# An antibody Fv against a response regulatory domain

The target was a response regulatory domain-containing protein from Alphaproteobacteria: MGQSKPIGSNTILIVEGEALVRFDMTAFFEERDWRVFEAEDADQAIEVLDQRTDIRVVLIDATVSGRMDGLKLAHYVRERFPPTLLFIVSGQAPVPQEALPQRATFLPKPFDLHRVMRQIEQSPVTP

The starting antibody Fv was: VH: QVQLQQSGPRLVRPSQTLSLTCAISGDSLSKIVGGLSWIRQSPSRGLEWLGRTFPFAPGLNDYAVSVKSRITVNPDTSRNQFTLQLNSVTPEDTALYYCARAENDSNAFAIWGQGTLVTVSS VL: QSALTQPASVSGSPGQSITISCTGTSSDVGYYNYVSWYQQHPDKAPKVLLYDVSKRPSGVSSRFSGSKSGNTASLTISGLQAEDQADYHCSSDASPGTIVFGGGTKLTVL

Predicted structure:
Amino acid sequence: MGQSKPIGSNTILIVEGEALVRFDMTAFFEERDWRVFEAEDADQAIEVLDQRTDIRVVLIDATVSGRMDGLKLAHYVRERFPPTLLFIVSGQAPVPQEALPQRATFLPKPFDLHRVMRQIEQSPVTP
Amino acid sequence: QVQLQQSGPRLVRPSQTLSLTCAISGDSLSKIVGGLSWIRQSPSRGLEWLGRTFPFAPGLNDYAVSVKSRITVNPDTSRNQFTLQLNSVTPEDTALYYCARAENDSNAFAIWGQGTLVTVSS
Amino acid sequence: QSALTQPASVSGSPGQSITISCTGTSSDVGYYNYVSWYQQHPDKAPKVLLYDVSKRPSGVSSRFSGSKSGNTASLTISGLQAEDQADYHCSSDASPGTIVFGGGTKLTVL
């Protein structure tokens, strides 16, 4: 099984352009004692990722903008930060599997944050 | 079928800039979603990764610490190619230079150029 | 970033199995599961044999297998053949955004 060693912190980066949606997701994770970083676009997301080594989960809305769209950002994250758990969410038509980065989870909107949390909990963590 | 074809000078004088070009055929640079790298090989150091560019995100380049102050890798979508510039070369920069493309959202270099032997000497 | 340590040479006879080691640190081989192996014949570019420690690209013989334990990755070649005589290189992801290679191993088939 060729997996990278999991990051043991409960820290998530949420990349979502819509402020209310981003607030709801942040509240969900903060209520569960997660540290949450927020980004409105790809530029902010990259800035957070470049400054930290403890981000375990990255959740990206495929429609965010910036120097690149959310799907390109997901590929960049996969290649540049390989230990992360990567979730890609979209309200648009389904993204073809060949367009997704490897080992990423795609969730169509509306999606259930409890499903995201269950998948995170099923991933091994070594404290 | 994706292929990488290299071009550039074989002899460069010390203190000058080494410039190499890698042309891509069988795929469009504008549609590549992964990193494009330069790697060199010498008898004394073996293979050495130098740096990469992400063509969809110019400016988000990564460079090896050993050359970071002297290297630039640039995509050129209009010519479907990417380039290496290494400034202020010395004879220790003499090597066989390769361009390479990673696949599978990883740093597994599945596609390599043919190699360009560059000698740095007066 | 430190170069990965490989033996300078290994040898074996046709039909035997051999193993080439690639030792790094807890910051590269021991941290990431992104170890690759390359075969390089004289005057040729390297050819990827394995990626993600143990995955084989299409067209690569099942005689090539990989594993990792701690800070050491291993390439095993079973049923050694004359055409396996080549240089073998390992690589790993290292500190954020970088890649390191081993020094290479010359395999001689006796």
């Amino acid at each position: 099984m060729g997996q990278s060693k999991p990051i043991g912190s409960n820290t998530i980066l949420i990349v979502e352009g819509e402020a209310l949606v981003r607030f709801d997701m942040t509240a969900f994770f903060e209520e569960r004692d997660w540290r949450v970083f927020e980004a409105e676009d790809a530029d902010q997301a990259i800035e957070v990722l470049d400054q930290r080594t403890d981000i375990r989960v990255v959740l990206i809305d495929a429609t965010v903008s910036g120097r690149m769209d959310g799907l390109k950002l997901a590929h960049y994250v996969r290649e540049r930060f390989p230990p992360t758990l990567l979730f890609i969410v979209s309200g648009q038509a389904p993204v073809p599997q060949e367009a997704l980065p490897q080992r990423a989870t795609f969730l169509p909107k509306p999606f259930d944050l409890h499903r995201v949390m269950r998948q995170i909990e099923q991933s091994p963590v070594t404290p | 079928q994706v292929q990488l074809q290299q071009s550039g000078p074989r002899l460069v004088r010390p203190s000058q800039t080494l410039s190499l070009t890698c042309a891509i055929s069988g795929d469009s640079l504008s549609k590549i979603v992964g990193g494009l790298s330069w790697i060199r090989q010498s008898p004394s150091r073996g293979l050495e990764w130098l740096g990469r560019t992400f063509p969809f995100a110019p400016g988000l380049n990564d460079y090896a610490v050993s050359v970071k102050s002297r290297i630039t890798v640039n995509p050129d979508t209009s010519r479907n190619q990417f380039t290496l510039q290494l400034n202020s070369v010395t004879p220790e920069d003499t090597a066989l230079y390769y361009c390479a493309r990673a696949e599978n959202d990883s740093n597994a270099f599945a596609i390599w150029g043919q190699g360009t032997l560059v000698t740095v000497s007066s | 970033q430190s170069a990965l340590t490989q033996p300078a040479s290994v040898s074996g006879s046709p039909g035997q199995s051999i193993t080439i080691s690639c030792t790094g640190t807890s910051s590269d081989v021991g941290y990431y599961n992104y170890v690759s192996w390359y075969q390089q014949h004289p005057d040729k570019a390297p050819k990827v044999l394995l990626y993600d420690v143990s995955k084989r690209p299409s067209g690569v013989s099942s005689r090539f297998s990989g594993s990792k334990s701690g800070n050491t990755a291993s390439l095993t070649i079973s049923g050694l053949q004359a055409e396996d005589q080549a240089d073998y290189h390992c690589s790993s992801d290292a500190s954020p955004g970088t890649i390191v290679f081993g020094g290479g191993t010359k395999l001689t088939v006796l």

Residues are numbered sequentially along each chain. HC and LC mark the binder's heavy and light chains, and residues without either label belong to the target. Every structure and outcome described here came from computational prediction, and none was measured.

The site centred on a target helix bearing Lys72, His75, Tyr76, Arg78, Glu79 and Arg80. HC Phe54, HC Phe56 and HC Leu60 gathered around Tyr76, while CDR-H3 reached the loop at Pro101 and Gln102. The light chain covered Pro82, Pro83, Arg103 and the target's N-terminus.

## CDR-H2 and the surface around Tyr76

Step 1 changed HC phenylalanine 54 to glutamine, and the modelled interaction became much weaker than in the starting design, the first running best. The ring had rested against Tyr76 and Glu79, and without it no reliable binding pose emerged. A flexible, polar amide was probably a poor substitute for that broad packing surface.

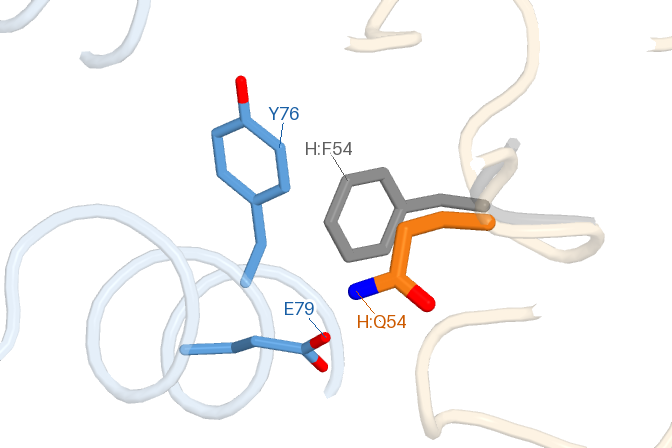
HC phenylalanine 54 to glutamine, overlaid on the earlier pose near Tyr76 and Glu79, with the old side chain gray, the new one orange and target residues blue. In every panel, a dashed line is a polar contact in that particular model; the description keeps to bonds found in a majority of the models.

Step 2 combined HC phenylalanine 56 to lysine, HC asparagine 104 to leucine and LC tyrosine 34 to tryptophan. It scored far below the running best. HC Phe56 had lain against Met68, Lys72 and Tyr76, and HC Asn104 had grazed Gln102. LC Tyr34 had contacted Ser4, Pro82 and Arg103, hydrogen bonding to the last. The variant could not be placed with confidence. Positive charge near Lys72 and loss of the tyrosine hydroxyl were both plausible costs, but neither was isolated.

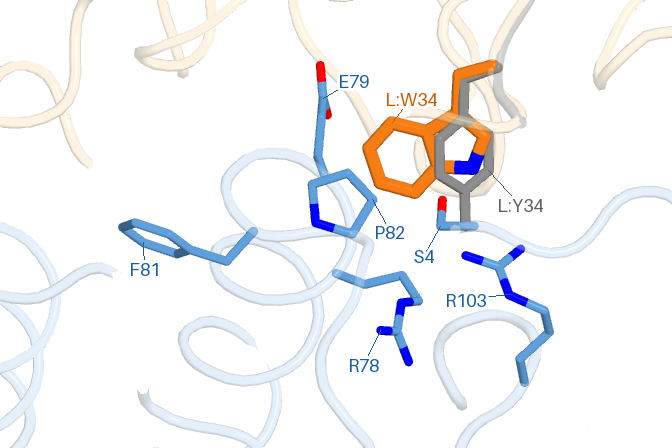
LC tyrosine 34 to tryptophan, overlaid on the earlier pose near Ser4, Pro82 and Arg103.

In step 3, HC alanine 57 to serine weakened the modelled interaction greatly. The alanine had only brushed Met68, yet adding a hydroxyl left the pose uncertain. The contacts did not explain so large an effect.

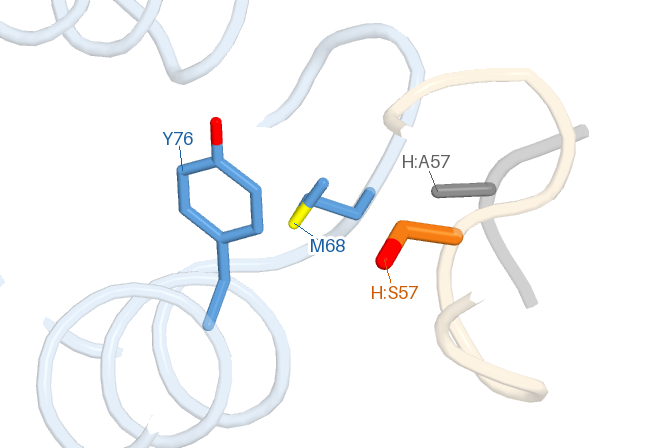
HC alanine 57 to serine, with Met68 and Tyr76.

Step 4, HC phenylalanine 56 to tryptophan, scored below the running best. The original fit against Met68, Lys72 and Tyr76 gave way to an unreliable pose. Aromatic character alone was apparently not enough, perhaps because the larger indole fitted this space poorly.

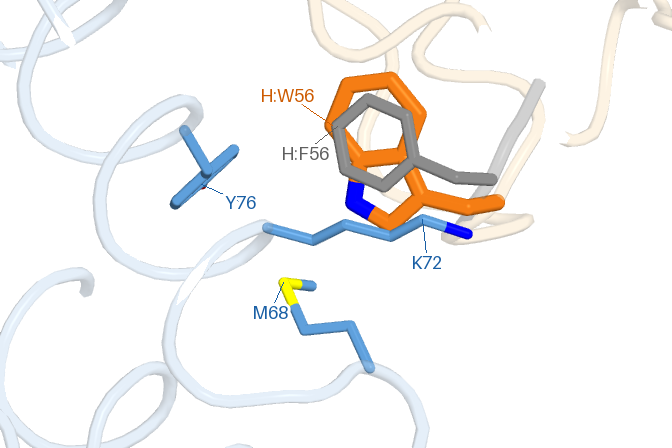
HC phenylalanine 56 to tryptophan, with Met68, Lys72 and Tyr76.

Step 5 paired HC phenylalanine 56 to glutamate with HC aspartate 105 to glutamate, and the modelled interaction got far weaker. HC Asp105 had hydrogen bonded to His75 and the Gln102 backbone while lying against Arg78 and Pro101. No dependable pose remained. Replacing a packed ring with a charge could have been costly, as could lengthening the acid. The starting design remained the running best.

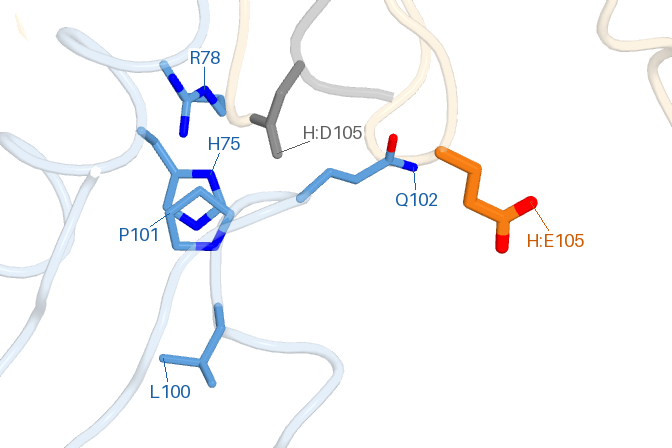
HC aspartate 105 to glutamate, overlaid on the earlier pose near His75, Arg78, Pro101 and Gln102.

## CDR-L3 and the flanks of the helix

Step 6 changed LC aspartate 93 to leucine, and the modelled interaction got far stronger. Where the aspartate had hardly reached Pro82, leucine packed against it. Elsewhere, HC Asn107 gained a hydrogen bond to the Glu79 backbone, and LC Tyr32 lost its packing with Pro82. Proline's ring offers a nonpolar surface, which probably suited a hydrocarbon better than a carboxylate that is costly to strip of water. This edit was carried forward.

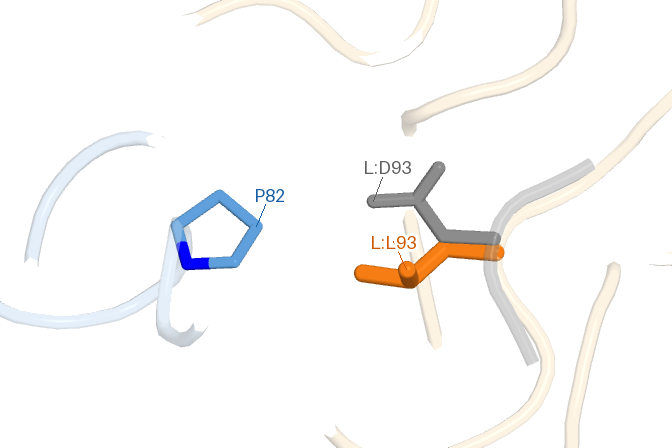
LC aspartate 93 to leucine, with Pro82.

Step 7 brought together HC valine 33 to glycine and HC leucine 60 to phenylalanine, scoring about level with the running best. Glycine gave up the valine's contact with His75. Whereas leucine had touched Ile46 and Tyr76, phenylalanine met Ile46, Glu47 and Asp50, and its backbone hydrogen bonded to Arg80. HC Ala57 also reached Ile46, but packing was lost between HC Phe56 and Tyr76 and between HC Asp62 and Arg80. Gains and losses may have cancelled, and neither edit was kept.

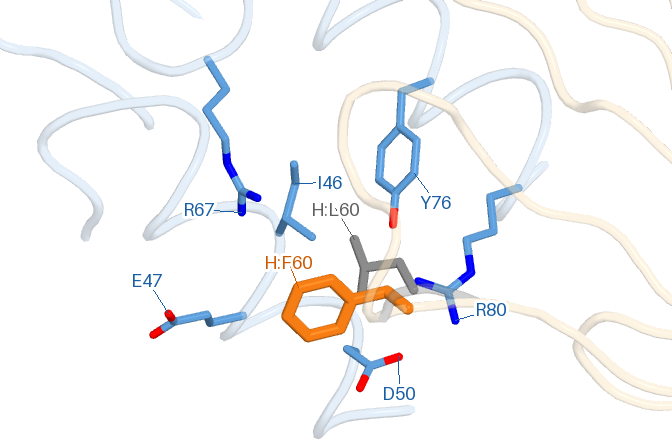
HC leucine 60 to phenylalanine near Ile46, Glu47, Asp50 and Tyr76, with the old binder overlaid on the new pose.

With HC leucine 60 to isoleucine, step 8 scored below the running best. Both isomers contacted Ile46 and Tyr76, and HC Val33 even gained a contact with Lys72, so the contacts offered no clear explanation. Isoleucine branches closer to the backbone, which may have suited the loop less well.

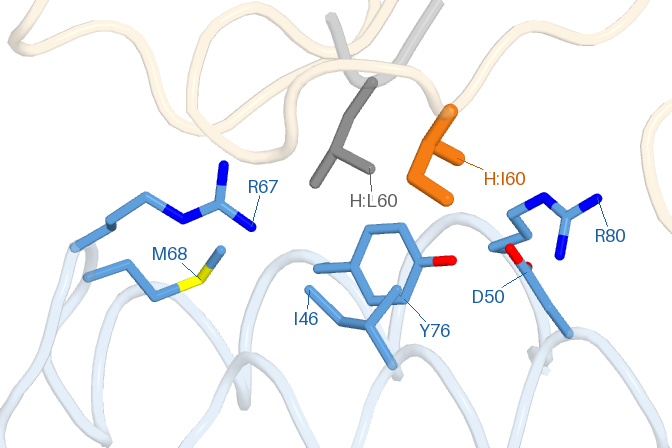
HC leucine 60 to isoleucine, with Ile46, Arg67 and Tyr76.

Step 9 combined HC arginine 52 to glycine, HC leucine 60 to isoleucine and LC aspartate 52 to serine. The modelled interaction weakened sharply. HC Arg52 had formed a salt bridge with Glu79, though close to the like charge of Arg80. HC Leu60 had met Ile46 and Tyr76, and LC Asp52 had skimmed Met1 and Arg103. Removing the arginine may have cost both charge pairing and loop support, but an uncertain pose and simultaneous edits left the cause open.

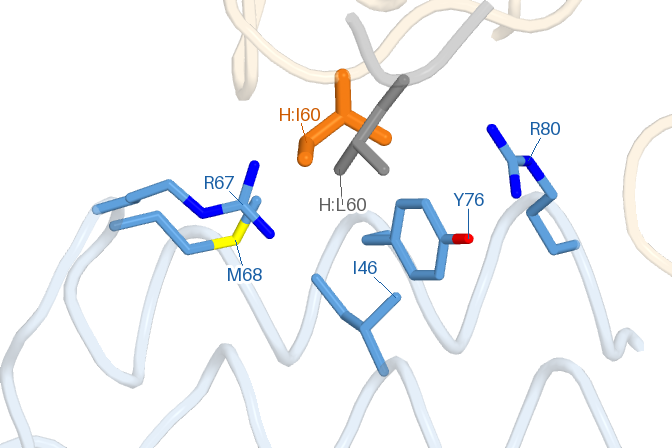
HC leucine 60 to isoleucine, with Ile46, Met68, Tyr76 and Arg80.

In step 10, LC glycine 97 to phenylalanine made the modelled interaction weaker. Glycine had scarcely touched Arg80, whereas the ring lay against Thr53, Arg80 and Phe81. HC Val33 and HC Ala57 gained packing too. However, HC Arg52 lost its salt bridge to Glu79, and HC Asp62 its packing with Arg80. The added bulk seemed to buy new contacts at the expense of the existing fit.

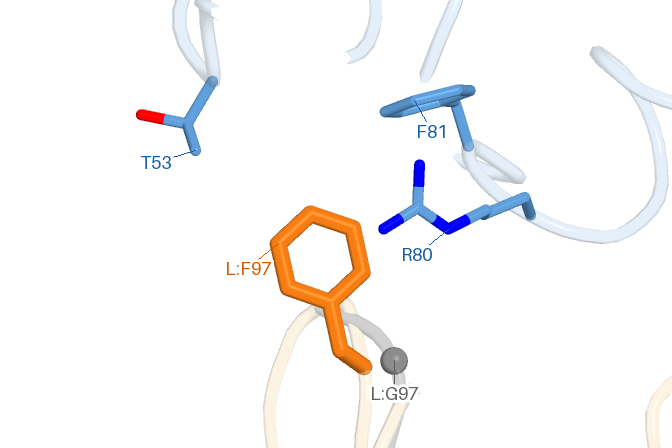
LC glycine 97 to phenylalanine near Thr53, Arg80 and Phe81, with the old binder overlaid on the new pose.

## CDR-H3 and its neighbouring loops

Step 11 changed HC aspartate 105 to serine, LC aspartate 52 to glutamate and LC leucine 93 back to aspartate. It scored far below the running best. The pose shifted, and serine kept the His75 hydrogen bond and Arg78 contact but lost Pro101 and Gln102. LC Glu52 gained a salt bridge to Arg103, while LC Asp93 only grazed Pro82. Given step 6, losing the leucine was the likeliest cost, although this variant did not isolate it.

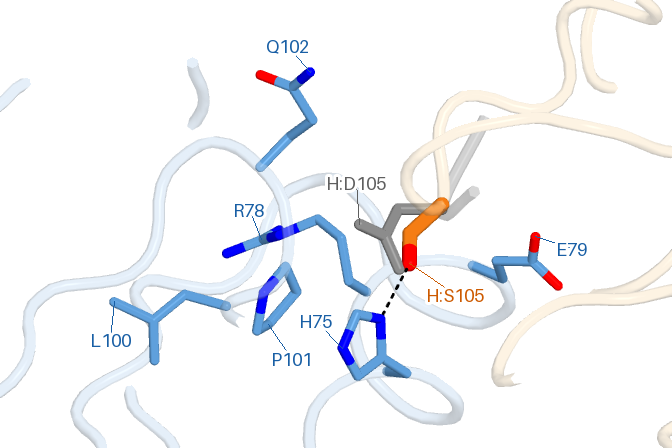
HC aspartate 105 to serine, with His75, Arg78, Pro101 and Gln102.

Step 12 joined HC leucine 60 to isoleucine, HC alanine 102 to histidine and HC glutamate 103 to valine, and the modelled interaction grew stronger. HC Ile60 retained the contacts with Ile46 and Tyr76. Histidine hydrogen bonded to Glu79, which alanine had only brushed. Valine lightly touched Glu79, whereas the glutamate had lacked a stable target partner. LC Tyr31 gained packing with Pro83, LC Tyr32 regained Pro82, and LC Lys55 hydrogen bonded to the target's Gln102.

Giving Glu79 a donor while removing a nearby negative charge plausibly helped, especially as isoleucine alone had scored lower. No single edit could be credited, and all three entered the running best.

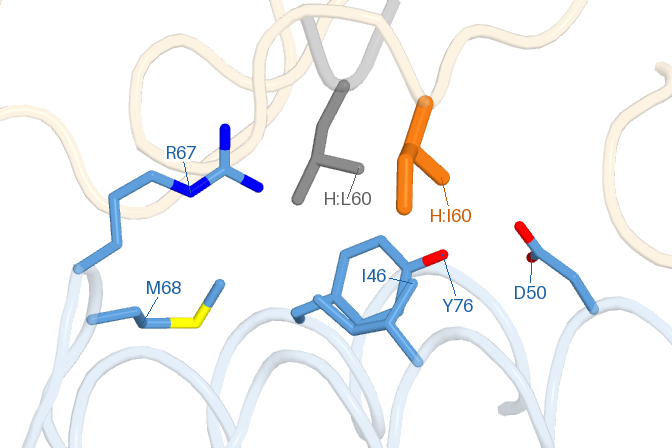
HC leucine 60 to isoleucine, with Ile46, Asp50, Arg67 and Tyr76.

Step 13 introduced HC phenylalanine 54 to methionine, HC phenylalanine 56 to tyrosine and LC glycine 97 to alanine. The result scored far below the running best. Methionine kept Tyr76 and Glu79 but lost the ring's contact with Arg80. Tyrosine preserved the packing with Met68, Lys72 and Tyr76 and added a hydrogen bond to the Tyr76 backbone. Alanine, like glycine, hardly met Arg80. These small differences did not explain the large drop, though it agreed with the earlier sensitivity of both phenylalanines.

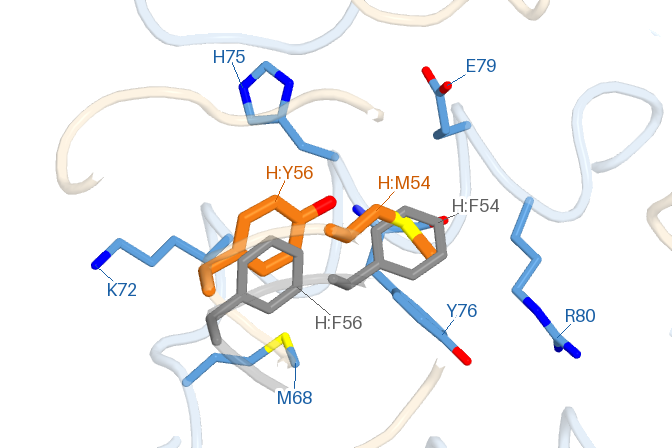
HC phenylalanine 56 to tyrosine and HC phenylalanine 54 to methionine, with Met68, Lys72, Tyr76, Glu79 and Arg80.

In step 14, HC glycine 34 to asparagine and HC asparagine 107 to arginine left the modelled interaction much weaker. The glycine had lightly touched Glu79, and HC Asn107 had hydrogen bonded to that residue's backbone. No trustworthy pose was found. Either larger side chain might have crowded the space around Glu79.

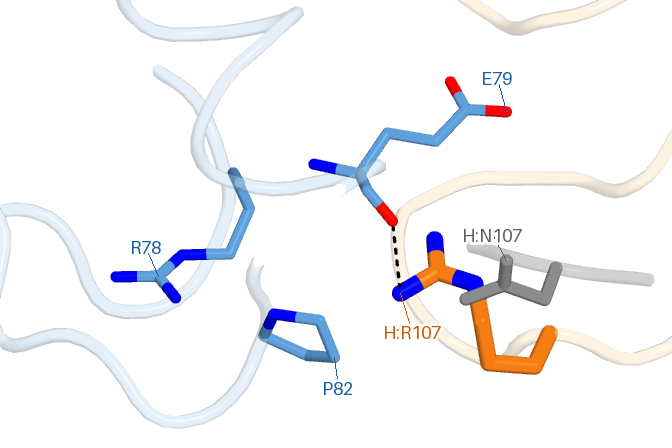
HC asparagine 107 to arginine, with Arg78, Glu79 and Pro82.

Step 15 changed HC isoleucine 60 back to leucine and HC aspartate 105 to serine, and it scored above the running best. Leucine kept Tyr76 and exchanged Ile46 for Arg67. Serine lost the His75 hydrogen bond and Pro101 contact but retained packing with Arg78 and Gln102 and the bond to the Gln102 backbone. Its own backbone gained a hydrogen bond to Arg103, while HC Arg52 lost its salt bridge to Glu79. Step 8 suggested that restoring leucine helped, so serine may have been either useful or merely tolerated. Both edits were kept.

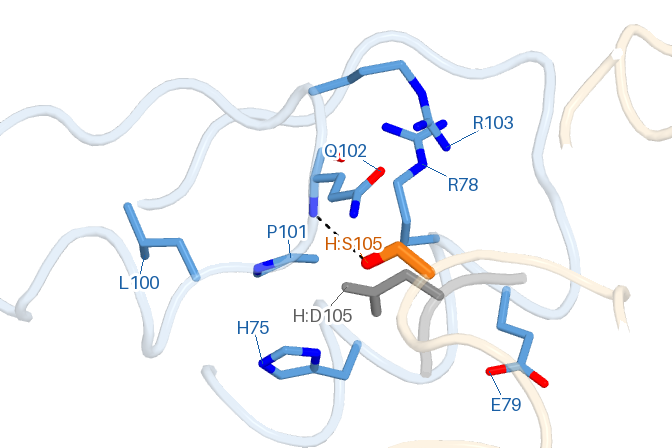
HC aspartate 105 to serine, with His75, Arg78, Gln102 and Arg103.

## The whole interface

The step 15 design was the best overall and scored far above the start. It carried LC aspartate 93 to leucine, HC alanine 102 to histidine, HC glutamate 103 to valine and HC aspartate 105 to serine, and its interface was predicted with confidence.

Its sequence was: VH: QVQLQQSGPRLVRPSQTLSLTCAISGDSLSKIVGGLSWIRQSPSRGLEWLGRTFPFAPGLNDYAVSVKSRITVNPDTSRNQFTLQLNSVTPEDTALYYCARHVNSSNAFAIWGQGTLVTVSS VL: QSALTQPASVSGSPGQSITISCTGTSSDVGYYNYVSWYQQHPDKAPKVLLYDVSKRPSGVSSRFSGSKSGNTASLTISGLQAEDQADYHCSSLASPGTIVFGGGTKLTVL

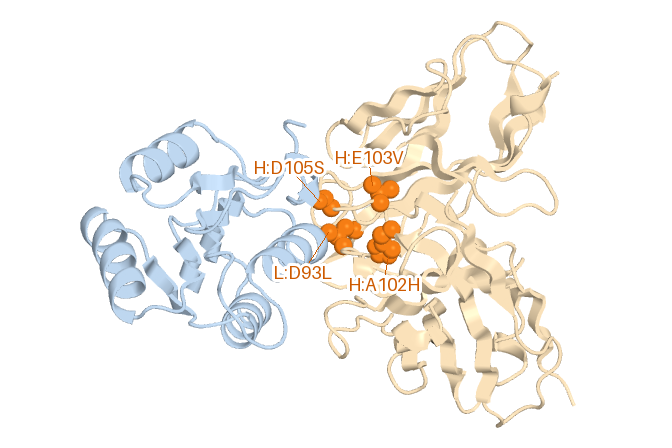
The final complex, with the target pale blue, the binder pale orange and side chains that differ from the start as orange spheres.

The predictions favored nonpolar packing at two places. Around Tyr76, they preferred phenylalanine at HC 54 and HC 56, alanine at HC 57, and leucine over isoleucine at HC 60. Against Pro82, they preferred leucine at LC 93, the only gain traced to a single edit.

Around those patches, the favored design supplied polar partners. HC His102, HC Asn107 and the HC Gly35 backbone hydrogen bonded to Glu79, with an uncharged valine nearby at HC 103. HC Asp62 paired with Arg80, and LC Tyr34, LC Asp52 and the HC Ser105 backbone engaged the target's Arg103. Their individual contributions were less certain, since none was tested alone.

The predictions argued against glutamine at HC 54, tryptophan at HC 56, serine at HC 57, aspartate at LC 93 and a bulky ring at LC 97. More tentatively, combined edits counted against a charge at HC 56 and larger residues at HC 34 and HC 107.